Student: What surface does this 77-residue minibinder cover on the bacterial probable Fe(2+)-trafficking protein?

Target: MTRTIQCVVLKREAEGLDAPPHPGELGQRIYEEVSREGWQKWLERLTMIINENGISTADPAGIPVIEQHMRGFLFGEGDQGTTPEGFRPPGNKK

Starting binder: SPRRRATRAILARHLRRAYRIFAAAGDRITEEMVARLREETISAIEAELRANGLDPKEARPVVYIVFVVILMKVRNQ

Here is the predicted structure of the unmutated complex.
């Protein structure tokens, strides 16, 4: 038997995860709002982020950076330095 | 930053050991094995960080993320 949730990544109903995939408040939010398919898409993106940025996975300074990318990808959050010049779509998928 | 360098070295050593264990097990990796090794790795890291006067709180999120990356790499090999 599977959970169905409204996936914020897919923008539709989809099968949820069996358990939070990350600790803390962020992990609980992912469990509630991100489907199995949505999470898989994040894992693919994570590989690219690590390779592109040369992030050492053993460097604890990289964890907040990865969590920022996770929130941006999954929930559309992050990069709060938007200038007051205007309202524009981010346009940046990477 | 000497503290960040010391923390990184401790994390890297324990996570390299975990990587070798998963790589050797390959297709025999089970969810139970992953969960058990994750908690053992977190505990070992926390103990060593404390012994060196470093903050142990970062261990859990680091190990969660790195285990995901390790498993993706092992399964793609």
């Amino acid at each position: 038997m599977t959970r169905t949730i409204q996936c914020v990544v897919l923008k539709r109903e989809a099968e949820g995860l069996d358990a939070p995939p990350h600790p803390g408040e962020l992990g609980q939010r992912i469990y509630e709002e991100v489907s199995r398919e949505g999470w898989q898409k994040w894992l693919e993106r994570l590989t690219m982020i690590i390779n592109e940025n040369g992030i050492s996975t053993a460097d604890p300074a990289g964890i907040p950076v990865i969590e920022q990318h996770m929130r941006g990808f999954l929930f559309g959050e992050g990069d709060q330095g938007t200038t007051p010049e205007g309202f524009r779509p981010p346009g940046n998928k990477k | 930053s000497p503290r960040r360098r010391a923390t990184r070295a401790i994390l890297a050593r324990h996570l390299r050991r975990a990587y070798r264990i998963f790589a050797a097990a390959g297709d025999r990796i089970t969810e139970e094995m992953v969960a058990r090794l994750r908690e053992e790795t977190i505990s070992a890291i926390e103990a060593e960080l404390r012994a060196n006067g470093l903050d142990p709180k970062e261990a859990r999120p680091v190990v969660y993320i790195v285990f995901v990356v390790i498993l993706m790499k092992v399964r793609n090999q």

Tutor: A largely nonpolar one, including the target's P21–P23 loop, its T57–P60 stretch with acidic D59, and helical L43, I63 and I66. The structures, and whether each edit raises, lowers or preserves binding, are computed rather than measured. Each design edits the best binder so far, called the reference.

Student: Is R8I/R60L/I65L worth synthesizing for tighter binding?

Tutor: No, it is predicted to bind far worse. In the reference, binder R8 forms a salt bridge with target D59, while R60 meets target P23 and I65 meets target H22, I63 and I66. The variant has no reliable placement, and no single edit can be blamed.

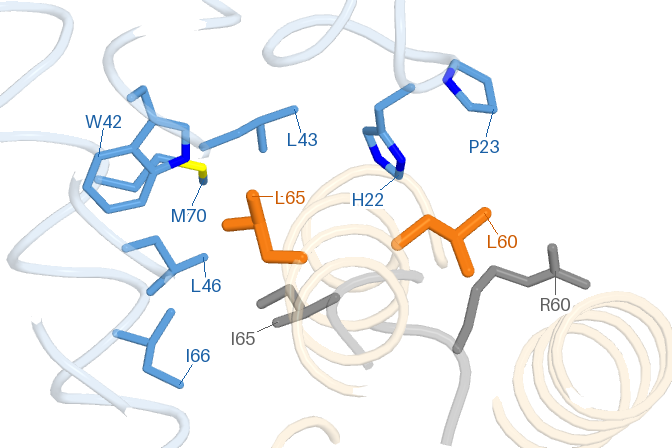
I65L and R60L near target H22, P23 and I66, with old side chains gray, new ones orange and target residues blue. Dashes in these pictures mark polar contacts in a single prediction; the description keeps to bonds found in a majority of the models.

Student: Does P61W cost us any binding?

Tutor: Yes, a large loss is predicted. Binder P61, in helix 3, rests against target P23. With tryptophan, no dependable complex emerges, perhaps because the ring is too big.

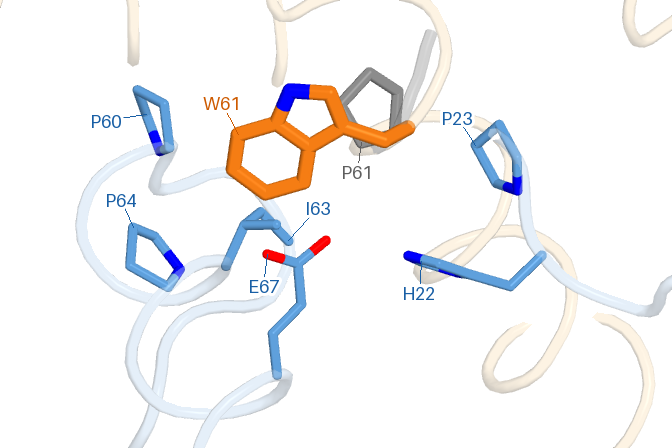
P61W laid onto the earlier design's pose, near target P23 and I63.

Student: Does P61T compromise binding relative to the reference?

Tutor: No, predicted binding improves greatly, making this the reference. Binder position 61 trades target P23 for I63; binder E58 gains target P60, and binder I65 loses target I63. Threonine may suit the spot by staying compact while restoring the backbone NH that proline lacks.

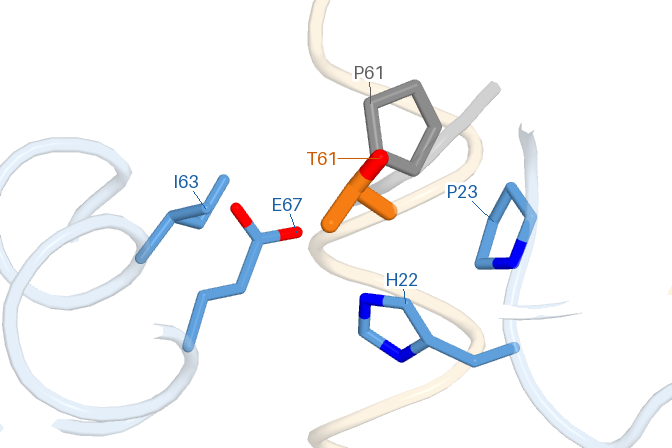
P61T near target H22, P23 and I63.

Student: Does T61Y represent an improvement?

Tutor: No, a large predicted regression. Binder T61 sits against target I63, whereas the tyrosine variant finds no convincing fit. As with tryptophan, bulk is a plausible cause.

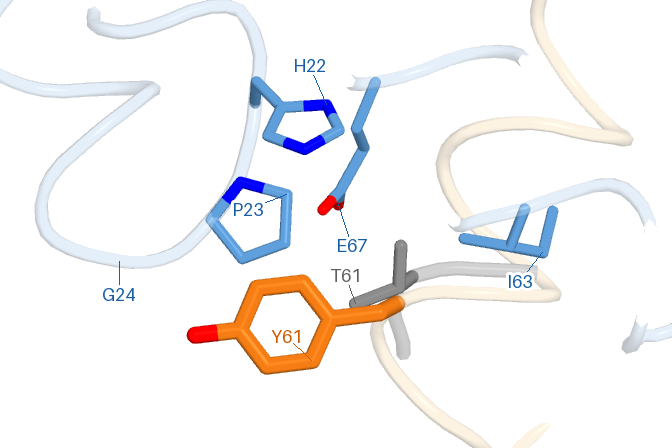
T61Y near target P23, I63 and E67.

Student: Would R8N/A12W/T61H be worth making?

Tutor: No, expect much weaker binding. Binder R8 loses the charge that pairs with target D59, while rings replace A12, which grazes target A58, and T61, beside target I63. The new arrangement is uncertain, as is each edit's share.

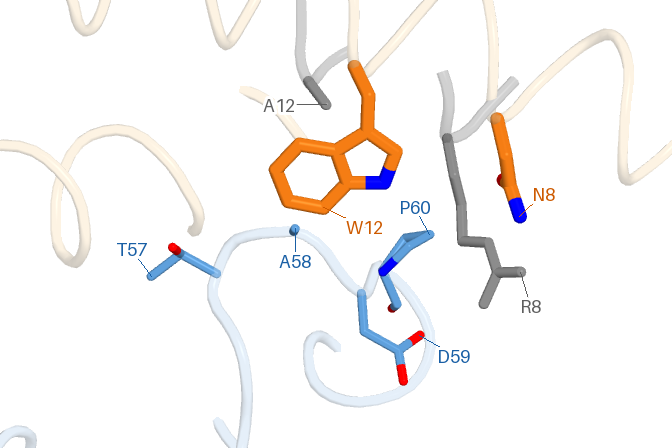
A12W and R8N near target A58, D59 and P60.

Student: Is there a cost to I65M?

Tutor: Yes, predicted binding falls sharply. Methionine keeps the contacts of binder I65 with target H22 and I66 and adds target I63, so contacts alone don't explain it. Perhaps the stiffer, branched isoleucine fits better.

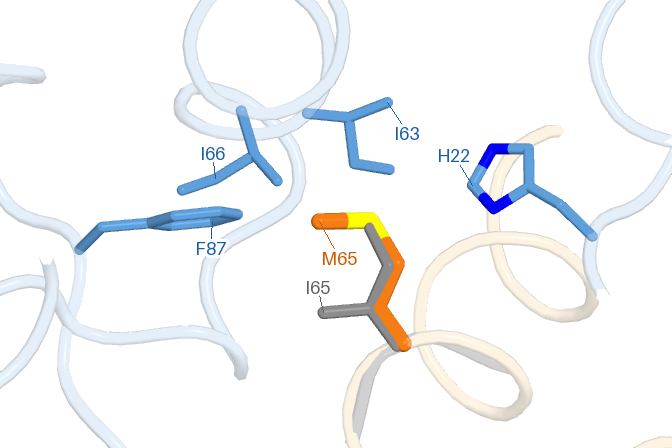
I65M near target H22, I63 and I66.

Student: Does V62N compromise binding?

Tutor: Yes, severely, in the prediction. Binder V62, in helix 3, nestles among target A58, P60 and I63, and the variant cannot be placed with confidence. A polar amide probably suits those nonpolar neighbours poorly.

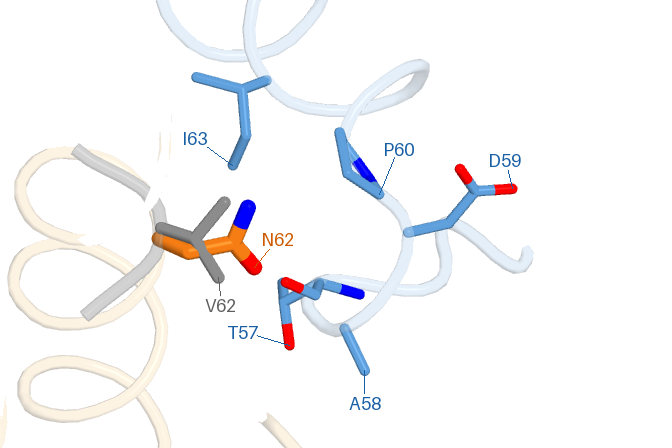
V62N near target A58, P60 and I63.

Student: Is R36E/I65N/V68P an improvement?

Tutor: No, a large computed regression. Binder position 36, in helix 2, has no lasting target contact either way. Position 65 exchanges target H22 and I66 for I63, position 68 keeps target L43, and binder V69 gains target L46 and I50. Burying an amide or putting proline within helix 3 could be responsible.

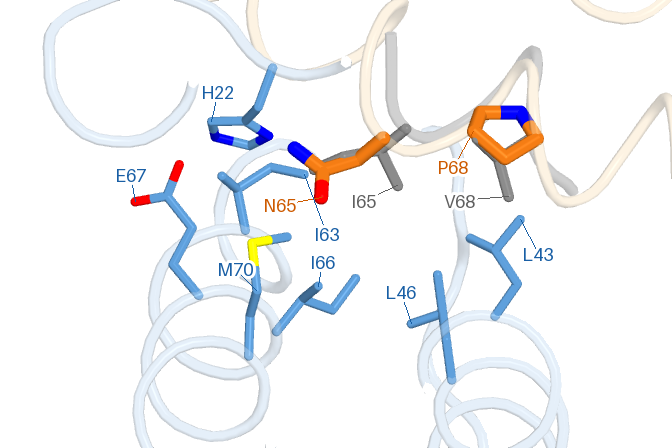
I65N and V68P near target H22, L43, I63 and I66.

Student: Is R4Y worth synthesizing?

Tutor: No, it is predicted to bind worse. Binder R4, in helix 1, forms a salt bridge with target D59; tyrosine hydrogen-bonds there instead and meets target P60 and A61. Binder I65 gains target I63, but binder E58 and V62 lose target P60. The new contacts apparently don't repay the lost charge and packing.

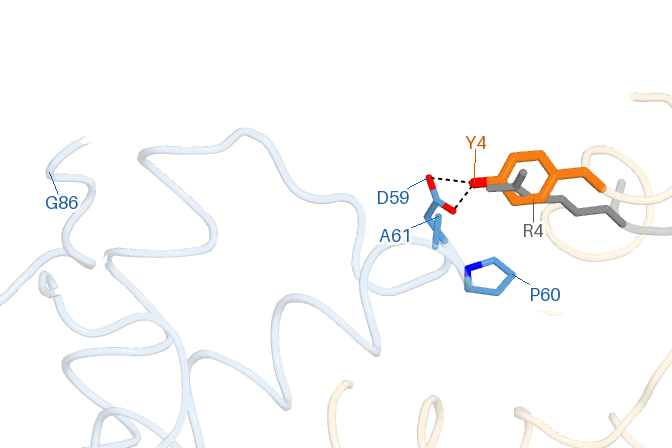
R4Y near target D59, P60 and A61.

Student: Do we lose anything with Y64N/I65M/V66I?

Tutor: Yes, a great deal of predicted binding. In the reference, binder Y64 lies along target P21, H22 and P23, I65 meets target H22 and I66, and V66 meets target T57. The variant's contacts are unresolved. I65M is unfavorable alone, so the other edits are hard to judge.

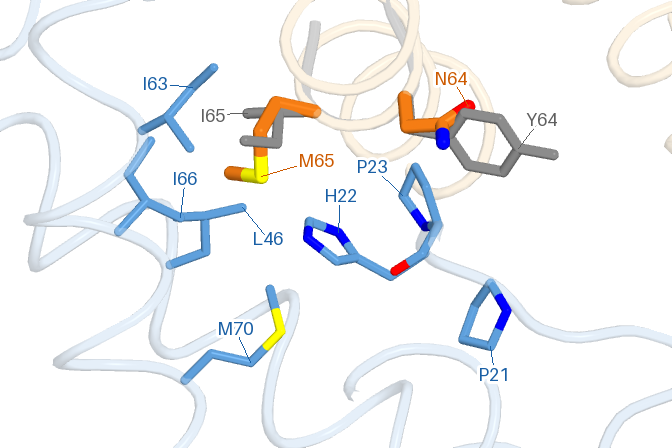
I65M and Y64N laid onto the earlier design's pose, near target P21, H22, P23 and I66.

Student: Does I65W/V66Q/M72Q compromise binding?

Tutor: Yes, modelled binding is far worse, with no trustworthy arrangement. Tryptophan adds bulk beside target H22 and I66, while glutamines replace nonpolar side chains against target T57 and L43. Crowding or polarity could be the cause.

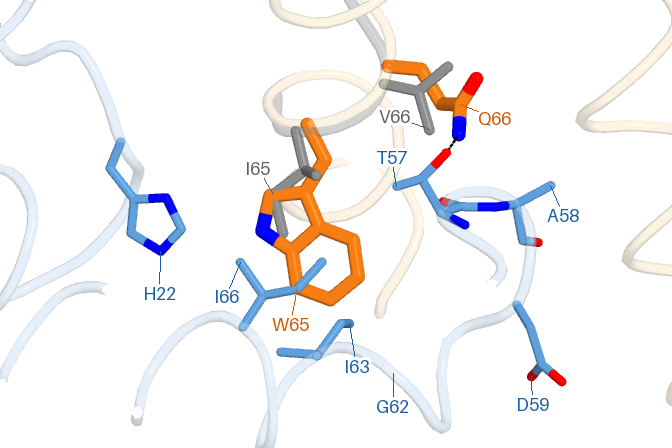
I65W and V66Q near target H22, T57 and I66.

Student: Does V62L improve binding?

Tutor: Yes, a predicted improvement, and it becomes the reference. Leucine touches target A58, P60 and I63, just as valine does. Its extra carbon may fill that nonpolar patch more fully, without asparagine's polarity.

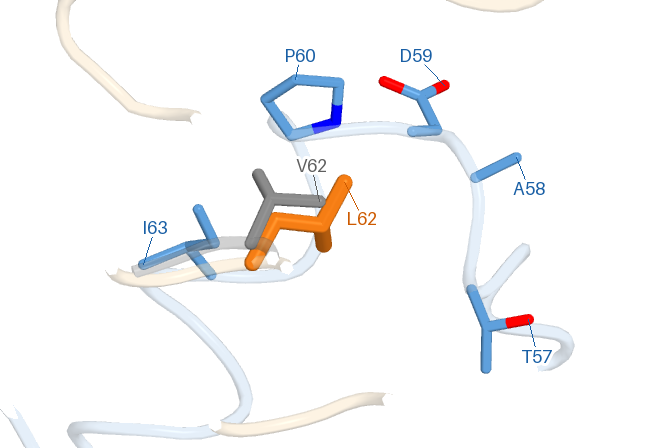
V62L near target A58, P60 and I63.

Student: Is D55S worth making for tighter binding?

Tutor: No, it is expected to bind far worse. Neither side chain at this binder loop position consistently touches the target, although binder E58 loses target P60. The contacts hardly explain so large a drop; aspartate may help position the start of helix 3.

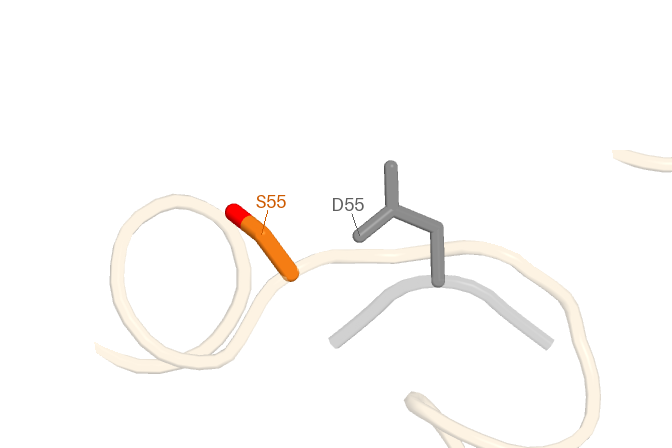
D55S with the old binder laid onto the new pose, and no target residue close enough to draw.

Student: Does V69Y cost us anything?

Tutor: No, predicted binding holds about level, and the reference stays. Binder V69, in helix 3, only brushes target L46 and I50. Tyrosine reaches target T47, I50 and T57 and hydrogen-bonds to target N51, while binder V68 and M72 gain target L46 and E44, respectively. These added contacts bring no evident benefit.

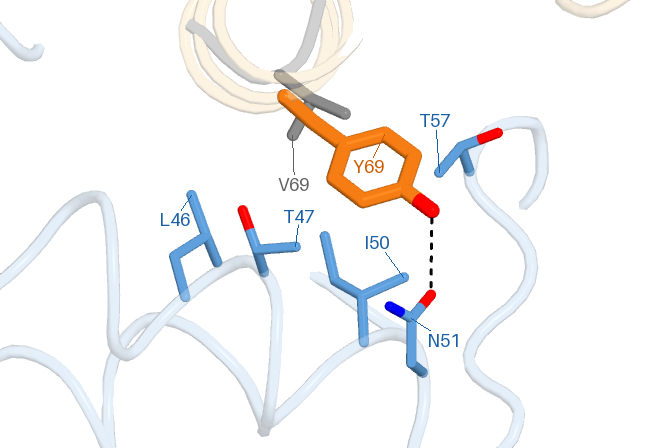
V69Y near target T47, I50, N51 and T57.

Student: With L62 in the binder, does I65M compromise binding?

Tutor: Yes, the predicted loss is again large. Methionine retains target H22 and I66 and adds target I63 and E67, suggesting that shape matters more here than reach.

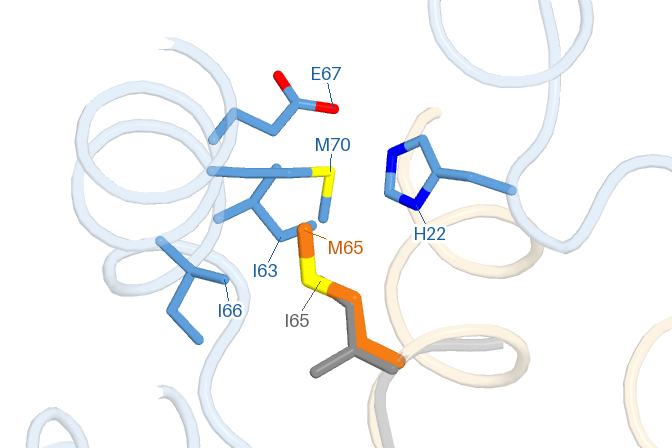
I65M near target H22, I63, I66 and E67.

Student: Is L15T/Y64L/V66Q an improvement?

Tutor: No, a steep predicted regression that leaves the binder's placement unclear. In the reference, binder L15 skims target T57, V66 presses against it, and Y64 covers target P21–P23. Losing that ring may matter, since aromatics stack well on prolines, but its effect isn't isolated.

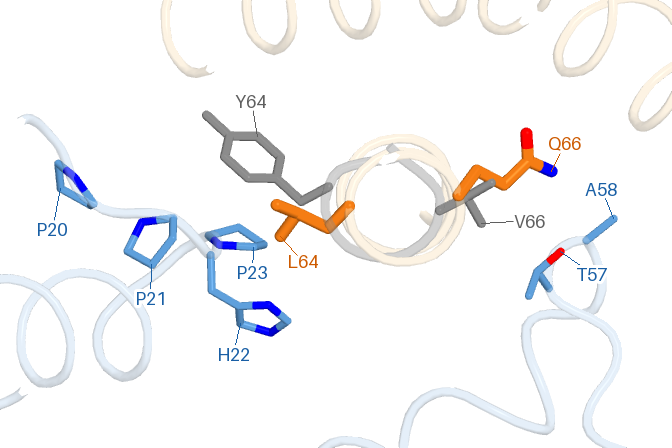
Y64L and V66Q near target P21, H22, P23 and T57.

Student: Is L11V/L15Y/V66A worth synthesizing?

Tutor: Yes, likely so: predicted binding improves, and it becomes the reference. In binder helix 1, position 11 shifts from target P60 to A58. Y15 lies against target T57 and A58 and hydrogen-bonds to the T57 backbone, which leucine's side chain cannot do. Binder A66 now scarcely reaches target T57, while binder T7 and R8 gain target P60 and A58, respectively. The smaller residues may make room for tyrosine, but the credit belongs to the set.

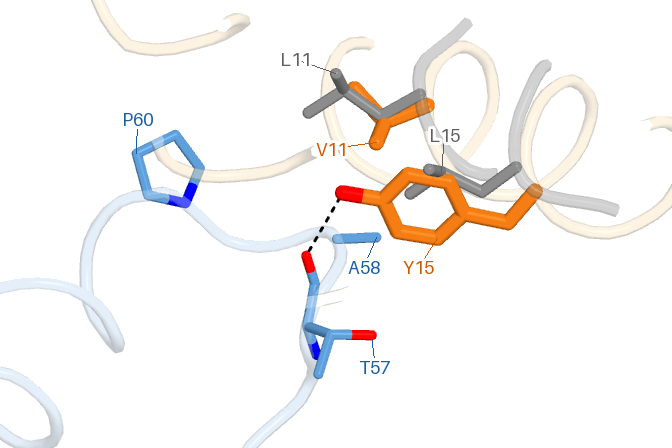
L15Y and L11V near target T57, A58 and P60.

Student: Which design is best overall?

Tutor: The one carrying L11V/L15Y/P61T/V62L/V66A, predicted to bind far better than the start: SPRRRATRAIVARHYRRAYRIFAAAGDRITEEMVARLREETISAIEAELRANGLDPKEARTLVYIAFVVILMKVRNQ

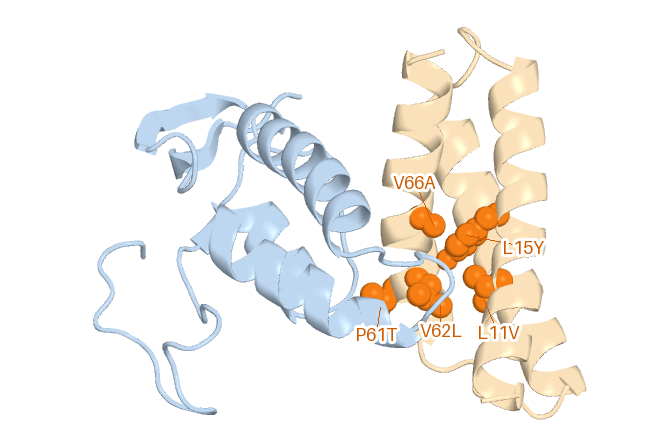
The whole final complex, with the target pale blue, the binder pale orange and side chains that differ from the start as orange spheres.

Student: What does this target want from a binder?

Tutor: The predictions favor closely fitted packing from binder helix 3: compact T61 against target I63, nonpolar L62 among target A58, P60 and I63, and branched I65 against target H22 and I66. Aromatic Y64 over target P21–P23, and nonpolar V68 and M72 on target L43, complete that face, though their edits come only in combinations.

On binder helix 1, they favor positive R4 and probably R8 beside target D59, plus Y15 at the target T57 backbone, accompanied by the binder's smaller V11 and A66. Within the binder, they argue against large rings at 61, asparagine at 62, methionine at 65 and serine in place of loop residue D55. Extra contacts alone are a poor guide to predicted binding.